# Changing a minibinder against a NADAR domain-containing protein

The target is a NADAR domain-containing protein from Thermodesulfobacteriota.

Target sequence: MMSSFKEQYDCIMNNRLDVNSLKKEVEYNKNDCAFFFTKDDPNWLLSNMAGKMPVFYSRSKQWNSSEQLYQATKYPPGTLCVPESAHHNNSVEPDVRKRIEAATNARGAKMTQKCAVSAGLVRKDWDDPDWEIRIYSMLWVLELKLRYNPSTFGKVLRETGTKDIVEISKKDAFWGCHVYGGKLEGQNVLGKLLMMVRDRAPEIKSGEFSHPTGFLLTEGGGAE

Starting binder sequence: MSDELYKKFDEVFNLIEEKIEKNNGKLTDETIDEIVKFVAEGLSPKLFKQFAKEMKDELEELADEYPNSNLDELIKKLEEKAKE

Co-folded model of the target and the binder:
Amino acid sequence: MMSSFKEQYDCIMNNRLDVNSLKKEVEYNKNDCAFFFTKDDPNWLLSNMAGKMPVFYSRSKQWNSSEQLYQATKYPPGTLCVPESAHHNNSVEPDVRKRIEAATNARGAKMTQKCAVSAGLVRKDWDDPDWEIRIYSMLWVLELKLRYNPSTFGKVLRETGTKDIVEISKKDAFWGCHVYGGKLEGQNVLGKLLMMVRDRAPEIKSGEFSHPTGFLLTEGGGAE
Amino acid sequence: MSDELYKKFDEVFNLIEEKIEKNNGKLTDETIDEIVKFVAEGLSPKLFKQFAKEMKDELEELADEYPNSNLDELIKKLEEKAKE
């Protein structure tokens, strides 16, 4: 079942991610990079926490930030969101995804998802080390961020030129890098995905680069 | 966690960011007191204590994004209020 989802996703994308290559530890000279860390950094808009960058993945649904959409991919609608056996107090509550969608602040949405993780509501394939759903989900979200924010996010992304892009993070060397003197060290998966999106920007802006429309994020995780 | 806490988280982060931006990247003591009062409105003492506990890690991350913002004092004041 999981291999079928992975194969379908790869086929639809017509682009298999080499997740092991993306996850390799890397080192950068800070002075040679386009990095972002604080809201005062010139490249701050590359952060998923940057506000006023709505994304859309269906014609009628706006997400106020890429962070909200990314976090929502952990809880697709259908059999993975709120199993009927988990209902409490005889009420039909909005599921975790709807609460994330309703948030007007990306960090507020992040708090909602932290509680859902503690309650065991994350899709079971999220932590599969062979598939790395989080990487595919992040790539998808970043492509939508570019498509719908070309004059803001897209401008900053283009202005990085050919430099390596790096998220500086004190806690997370998977998505970003730690600072060691004049060096940045970590896996920098977010930076690598941003560089991939930068390289594919003409295709994404023109709409020629299409995204999968179902199995991963919008239709409940089942095969389409 | 209850719906009132989820809604409060969203409102509080909007308030914090608005106040930081208005004050050139820094919370004043008066603004910190306003934020603590806003959080306390509509929360029982038990829910306030849970709120302060859950907020700490995210406020520390927010402080990384806003250097010199005085968010450590906000964290301290929330913890002090939670003990009342």

All structures and binding effects described here, however plausible, are computed predictions rather than measurements.

## The binder's first and third helices

What do E54D+E65T do to the starting binder?

The design scores about level with the start, which remains the incumbent. Both changes lie in the binder's third helix, where position 54 only grazes target M111 before and after. T65 keeps the backbone hydrogen bond to target K39 and the contact with W44, while the salt bridge to target R107 becomes a hydrogen bond. A negative charge at 65 therefore seems dispensable.

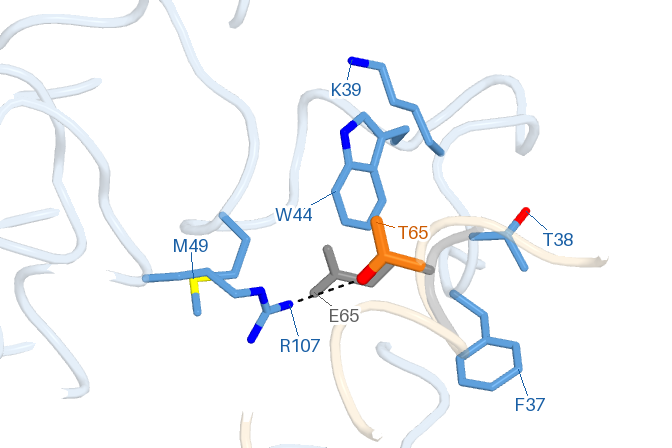
E65T is shown near target K39, W44 and R107, with the old side chain gray, the new one orange and the target's residues blue. Dashes in these pictures mark polar contacts in a single prediction; a bond that most other predictions lack is treated as absent in the text.

How does D10V, in the first helix, fare?

It scores below the incumbent and is dropped. Binder D10 lies against target A103 and T104 and hydrogen-bonds to T104 and the backbone of that loop. Valine has no side-chain oxygen to accept such bonds and makes no lasting contact, which probably explains the loss.

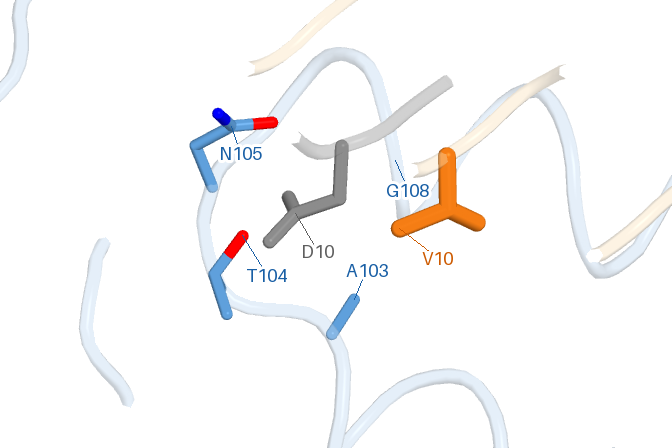
D10V is shown beside target A103, T104 and N105.

What comes of Y6K+N14D+I32K+E65D?

This design falls far below the incumbent and is discarded. The prediction cannot place it reliably on the target, so only the old contacts can be described. Binder Y6 rests on target R99, T112 and C115, N14 hydrogen-bonds to target T104 and N105, and E65 pairs with target R107. Binder I32, in the second helix, has no stable target contact. Any of the changes could be responsible.

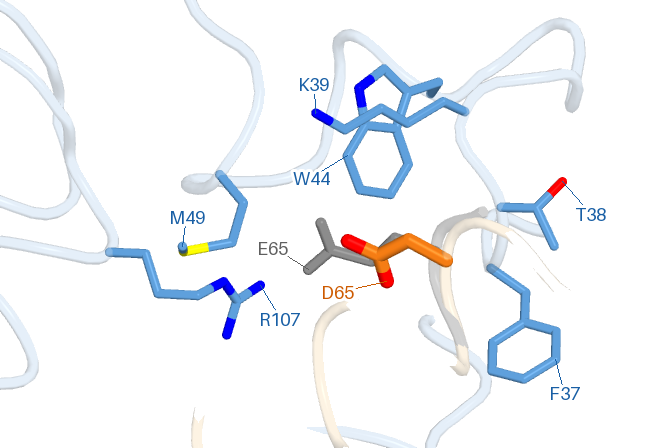
E65D, with the variant laid onto the earlier design's pose, is shown near target K39, W44 and R107.

## Acidic side chains facing the target's lysines and arginines

What happens with E17D?

The design scores above the incumbent and takes its place. The shorter first-helix side chain gives up a salt bridge to target K39 but keeps its hydrogen bond to N105, and binder Y6 gains a hydrogen bond to target R99. Aspartate may hold the N105 contact with less flexibility than glutamate, although the contacts alone do not settle this.

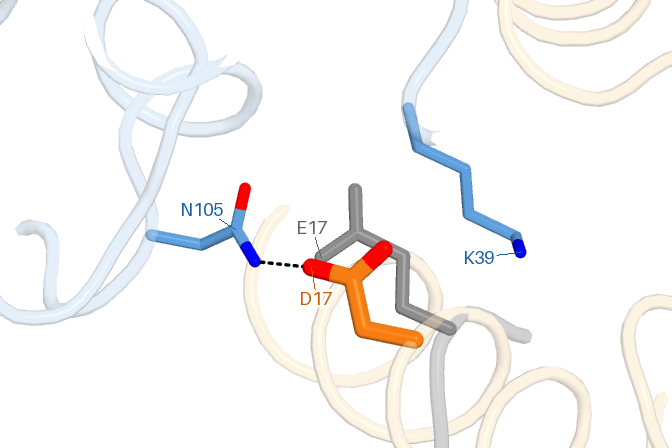
E17D is shown with target K39 and N105.

How does the same shortening play out as E58D?

It scores far below the incumbent, so E58 stays. From the third helix, this glutamate lies along target R107, K110 and M111 and forms salt bridges with R107 and K110. Aspartate pairs with K110 and K114 but no longer reaches R107, and binder F13 loses target M111. With the charge unchanged, reach appears to be what matters.

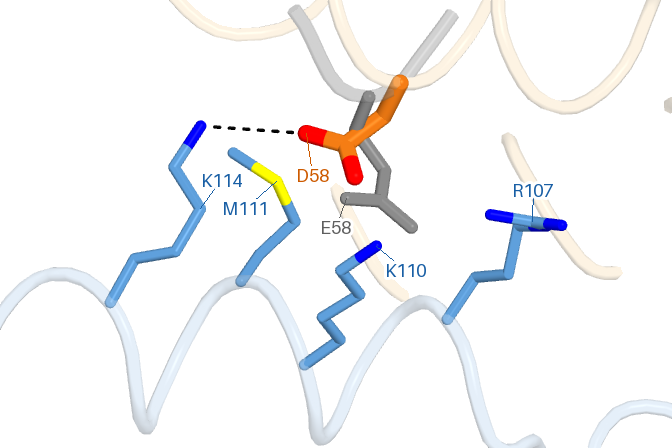
E58D is shown among target R107, K110, M111 and K114.

Where do Y6K+E11F+E58D+E65N leave the binder?

They put it far below the incumbent and are not kept. The binder settles differently on the target. K6 touches target M111 and C115 but loses the tyrosine's hold on R99, while F11, like E11, makes no lasting contact. N65 adds a hydrogen bond to the backbone of target F37, yet neither it nor D58 engages R107. Since E58D is very costly alone, the result says little about the other changes.

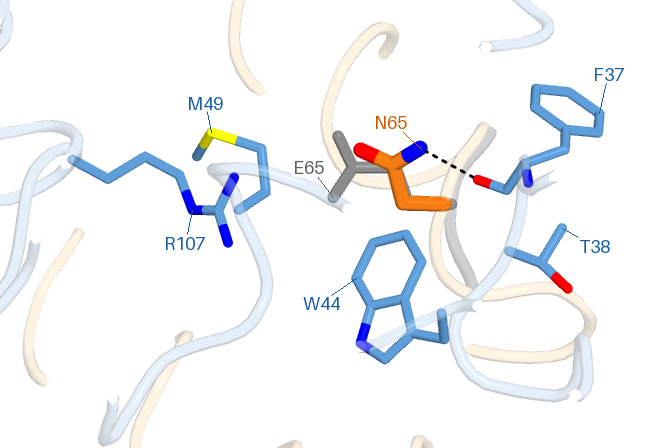
E65N is shown near target F37, W44 and R107.

What is the effect of E54V+E65S?

The pair scores below the incumbent and is set aside. Binder V54 rests on target M111, which the glutamate only brushes. S65 keeps the backbone bond to target K39 and the W44 contact but makes no link to R107. Threonine retains such a link in a level-scoring design, so its absence may matter, though the valine could also contribute.

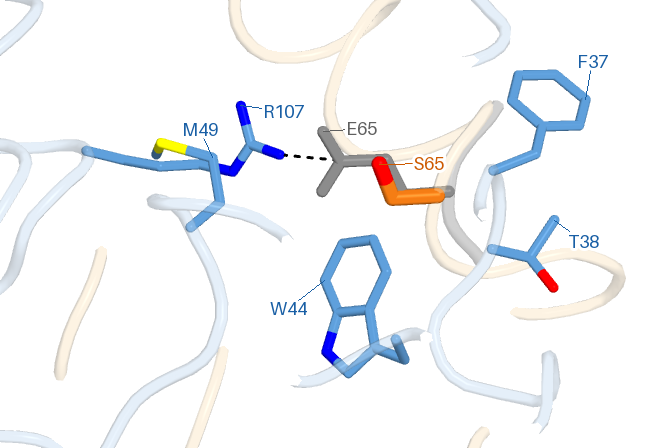
E65S is shown near target W44, M49 and R107.

## The third helix and the loops at either end

What follows from D57K+L62Y?

This design scores above the incumbent, and both changes are carried forward. Binder D57 hardly reaches target K114 and K171, and K57 has no stable partner. Y62 lies against target R107, as the leucine does, and an aromatic ring can suit arginine's flat, charged end. Binder E61 loses its salt bridge to target R107 and gains one to K171, while binder Y66 meets target W44. The gain cannot be assigned to either change alone.

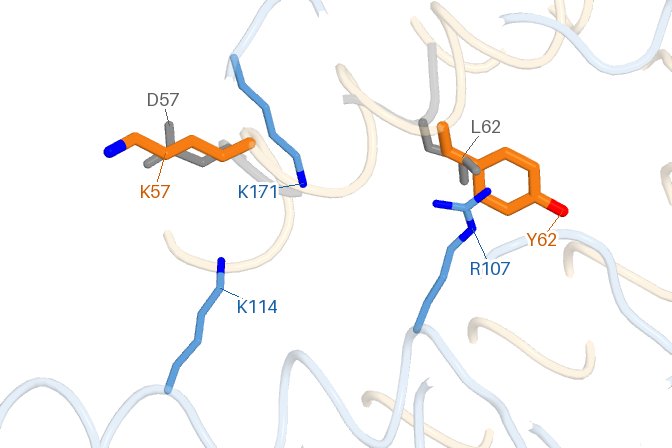
L62Y and D57K are shown with target R107, K114 and K171.

What does P67N do in the loop after the third helix?

It drops the design far below the incumbent, so the proline stays. Binder P67 sits against target T38, whereas asparagine finds no lasting contact, and neighboring Y66 loses target W44. Proline restricts the backbone, so it plausibly holds this loop in shape as well as touching the target.

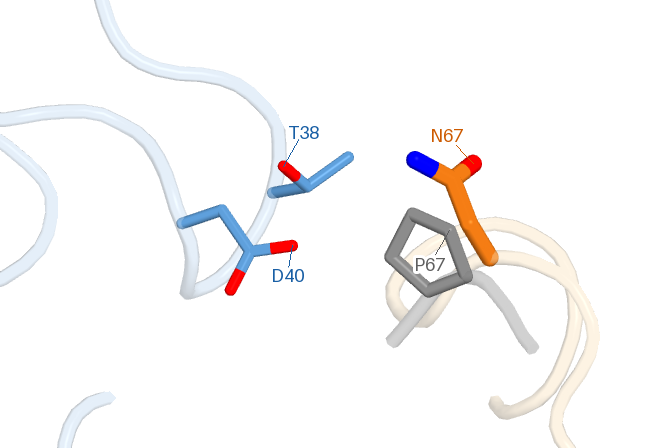
P67N is shown beside target T38 and D40.

And D3Q, near the binder's N-terminus?

The score is essentially unchanged, and the incumbent stands. Binder D3 forms a salt bridge with target R99, while glutamine lies against target S91 and V92 instead. Charge pairs at an exposed edge compete with water, which may be why this one is easily exchanged.

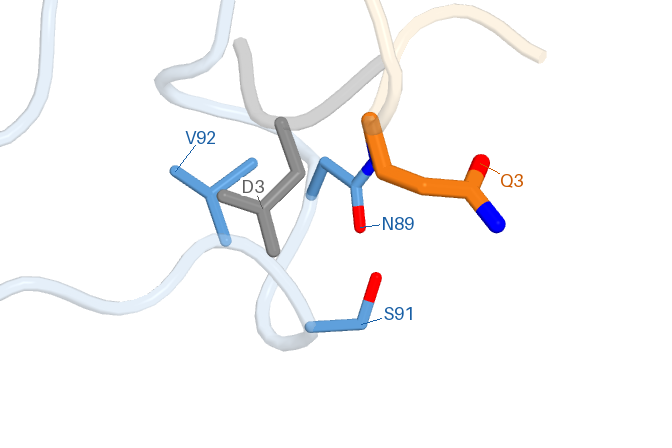
D3Q, with the old binder laid onto the new pose, is shown near target N89, S91 and V92.

How do Y6D+K19L+K57E+E65Q compare?

Together they score above the incumbent and all pass into the new one. Binder D6 touches target V92 and R99, leaving the tyrosine's contacts with T112 and C115. Binder F9 now reaches target P83 and T112, perhaps using the vacated room, and binder L47 meets target S85.

E57 adds a salt bridge to target K114, a natural partner for an acid. Q65 keeps the glutamate's contacts with target K39, W44 and M49 and holds R107 by a hydrogen bond instead of a salt bridge. Position 19 stays clear of the target. No single change can be given the credit.

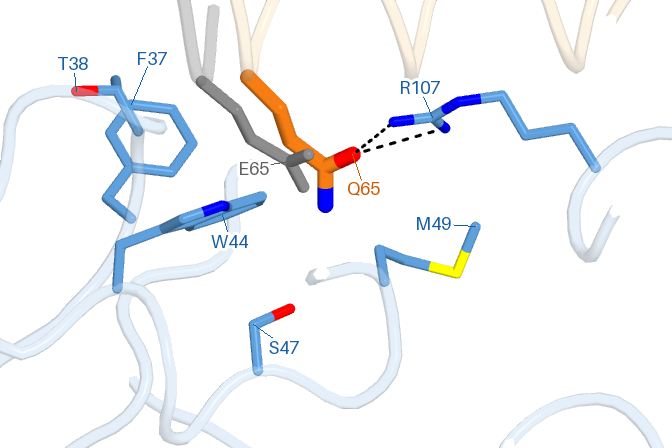
E65Q is shown near target W44, M49 and R107.

## Around the target's N105 and S85 loops

What results from E4R+D10E+F51L+E58R?

The design scores far below the incumbent and is discarded. Binder position 4 only skims target N89 either way. E10 still hydrogen-bonds to target T104 but loses N105, and L51 lacks the phenylalanine's contacts with target S85 and M111. R58 forfeits the salt bridges to target R107, K110 and K114 and puts a positive charge among them. That repulsion is a likely cost, though it is not isolated here.

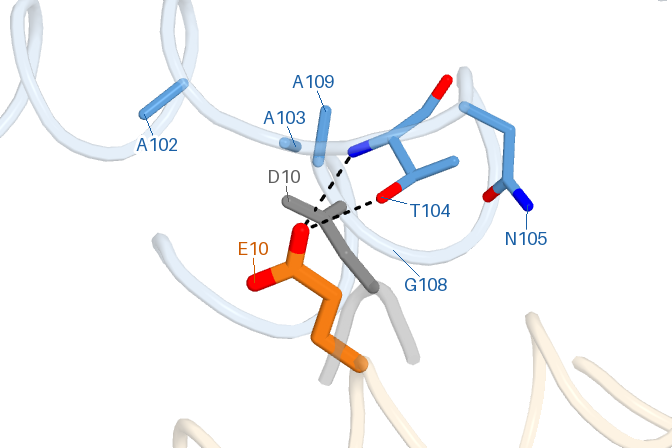
D10E is shown beside target A103, T104 and N105.

How does the binder respond to D17V?

Its score lands far below the incumbent's, and D17 is retained. Valine cannot make the hydrogen bond to target N105 and only grazes it. The binder also moves, with F13 losing target N105 and F9 losing target P83 and T112. Both glutamate and aspartate make this bond, which seems to help seat the whole first helix.

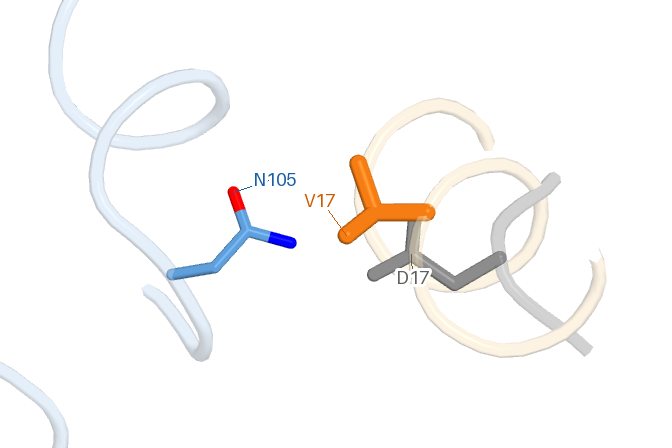
D17V is shown with target N105.

What about D6M+P67T?

This pair scores far below the incumbent and is not adopted. Binder M6 keeps target R99 and exchanges V92 for T112, while T67 makes only glancing contact with target T38. In the altered arrangement, binder F9 loses target P83 and T112. Methionine may crowd F9, but the earlier P67N result suggests that removing the proline could be enough.

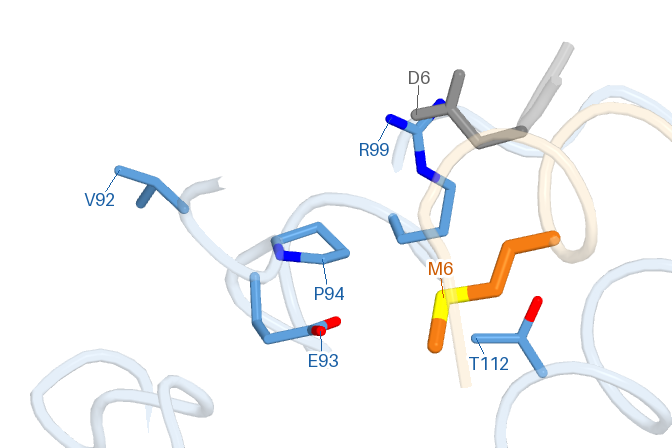
D6M is shown near target V92, R99 and T112.

Where do D17A+F51E come out?

They come out below the incumbent, which is kept. Binder A17, like valine, cannot hydrogen-bond to target N105, and F13 again loses that residue. In the third helix, E51 hydrogen-bonds to target S85 but gives up the ring's contact with M111. Either loss could contribute, and the new bond does not appear to make up for them.

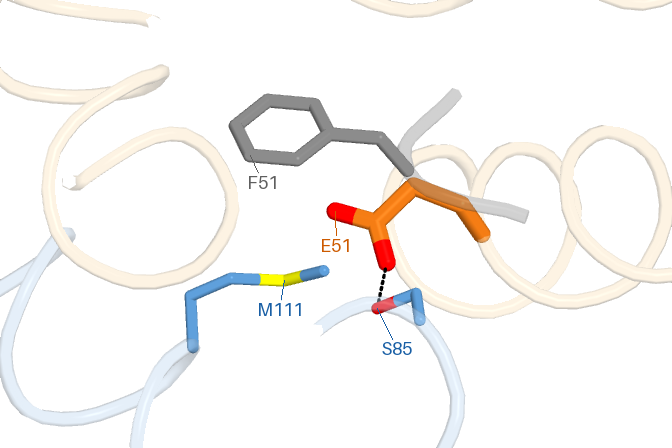
F51E is shown with target S85 and M111.

## The target's K39, R107 and K114

What does Y66D change?

The design scores on a par with the incumbent and does not replace it. In the binder's loop, Y66 rests on target K39 and W44. Aspartate leaves W44 but forms a salt bridge with K39, and binder Q65 loses target M49. The charge pair seems roughly to offset the lost nonpolar contact.

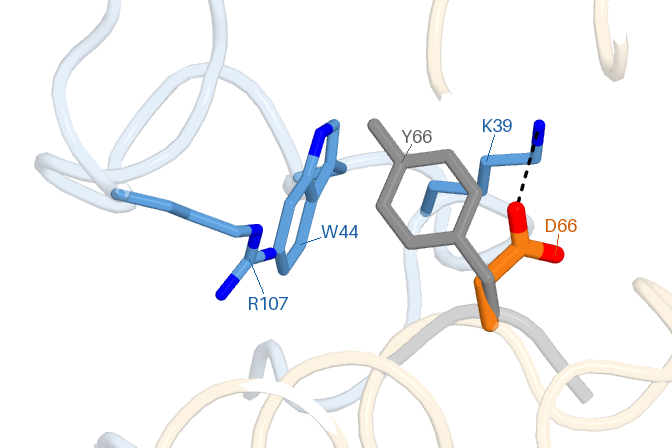
Y66D is shown near target K39, W44 and R107.

How do D3N+Y62Q perform?

They score below the incumbent and are dropped. Binder position 3 is only loosely in touch with the target before and after. Q62 still lies against target R107, adding a hydrogen bond to it and a contact with M49. These local gains do not explain the result, but the wider losses might: binder F9 leaves target P83 and T112, and binder L47 leaves target S85.

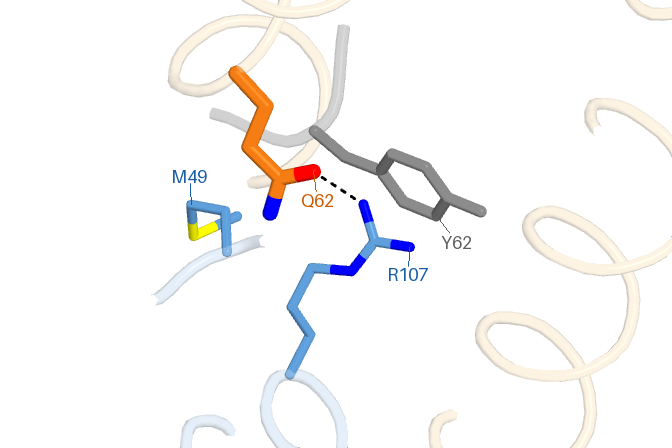
Y62Q is shown with target M49 and R107.

What is the outcome of F51W+E57A?

The design scores below the incumbent, and neither change is kept. Binder W51 does not reproduce the phenylalanine's contacts with target S85 and M111, perhaps because the larger ring fits poorly, and binder L47 and E54 also stop resting against S85. A57 cannot form the salt bridge to target K114. The two effects cannot be separated.

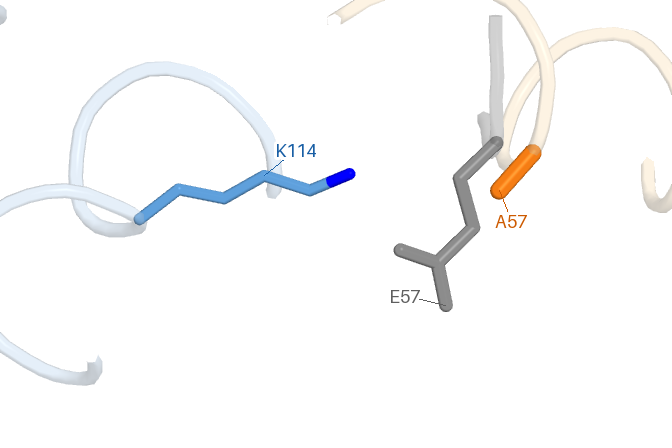
E57A is shown with target K114.

## The whole interface

Which design comes out best?

The best design carries Y6D+E17D+K19L+D57E+L62Y+E65Q relative to the start, with position 57 passing through lysine on the way. It scores far above the starting binder, and its interface is predicted with confidence.

Final binder sequence: MSDELDKKFDEVFNLIDELIEKNNGKLTDETIDEIVKFVAEGLSPKLFKQFAKEMKEELEEYADQYPNSNLDELIKKLEEKAKE

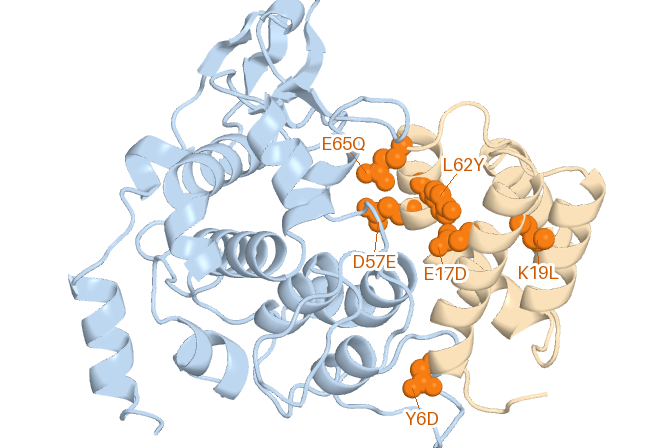
The final complex is shown with the target pale blue, the binder pale orange and the side chains that differ from the start as orange spheres.

What does this target want from a binder?

On the first helix, the predictions favor hydrogen-bonding side chains facing the target's T104–N105 loop: binder D10, N14 and D17. Aspartate outscores glutamate at 17, and valine is unfavorable at both 10 and 17. Binder F9 and F13 supply nonpolar contact alongside them, with F9 on target P83, M111 and T112.

On the third helix, they favor a long acidic side chain, E58, reaching target R107, K110 and K114, with binder E57 and E61 pairing nearby. Shortening E58 is very costly, and reversing its charge appears in another very poor design. Position 65 seems to need a polar link to target R107, though not necessarily a charged one. F51 suits target S85 and M111, and Y62 lies against target R107, but the evidence for these positions comes from combined changes.

In the following loop, the predictions favor keeping P67 against target T38, while positions 3 and 66 each tolerate a swap. The main things to avoid are a nonpolar group facing target N105, a short or positive side chain at binder position 58, and loss of that proline.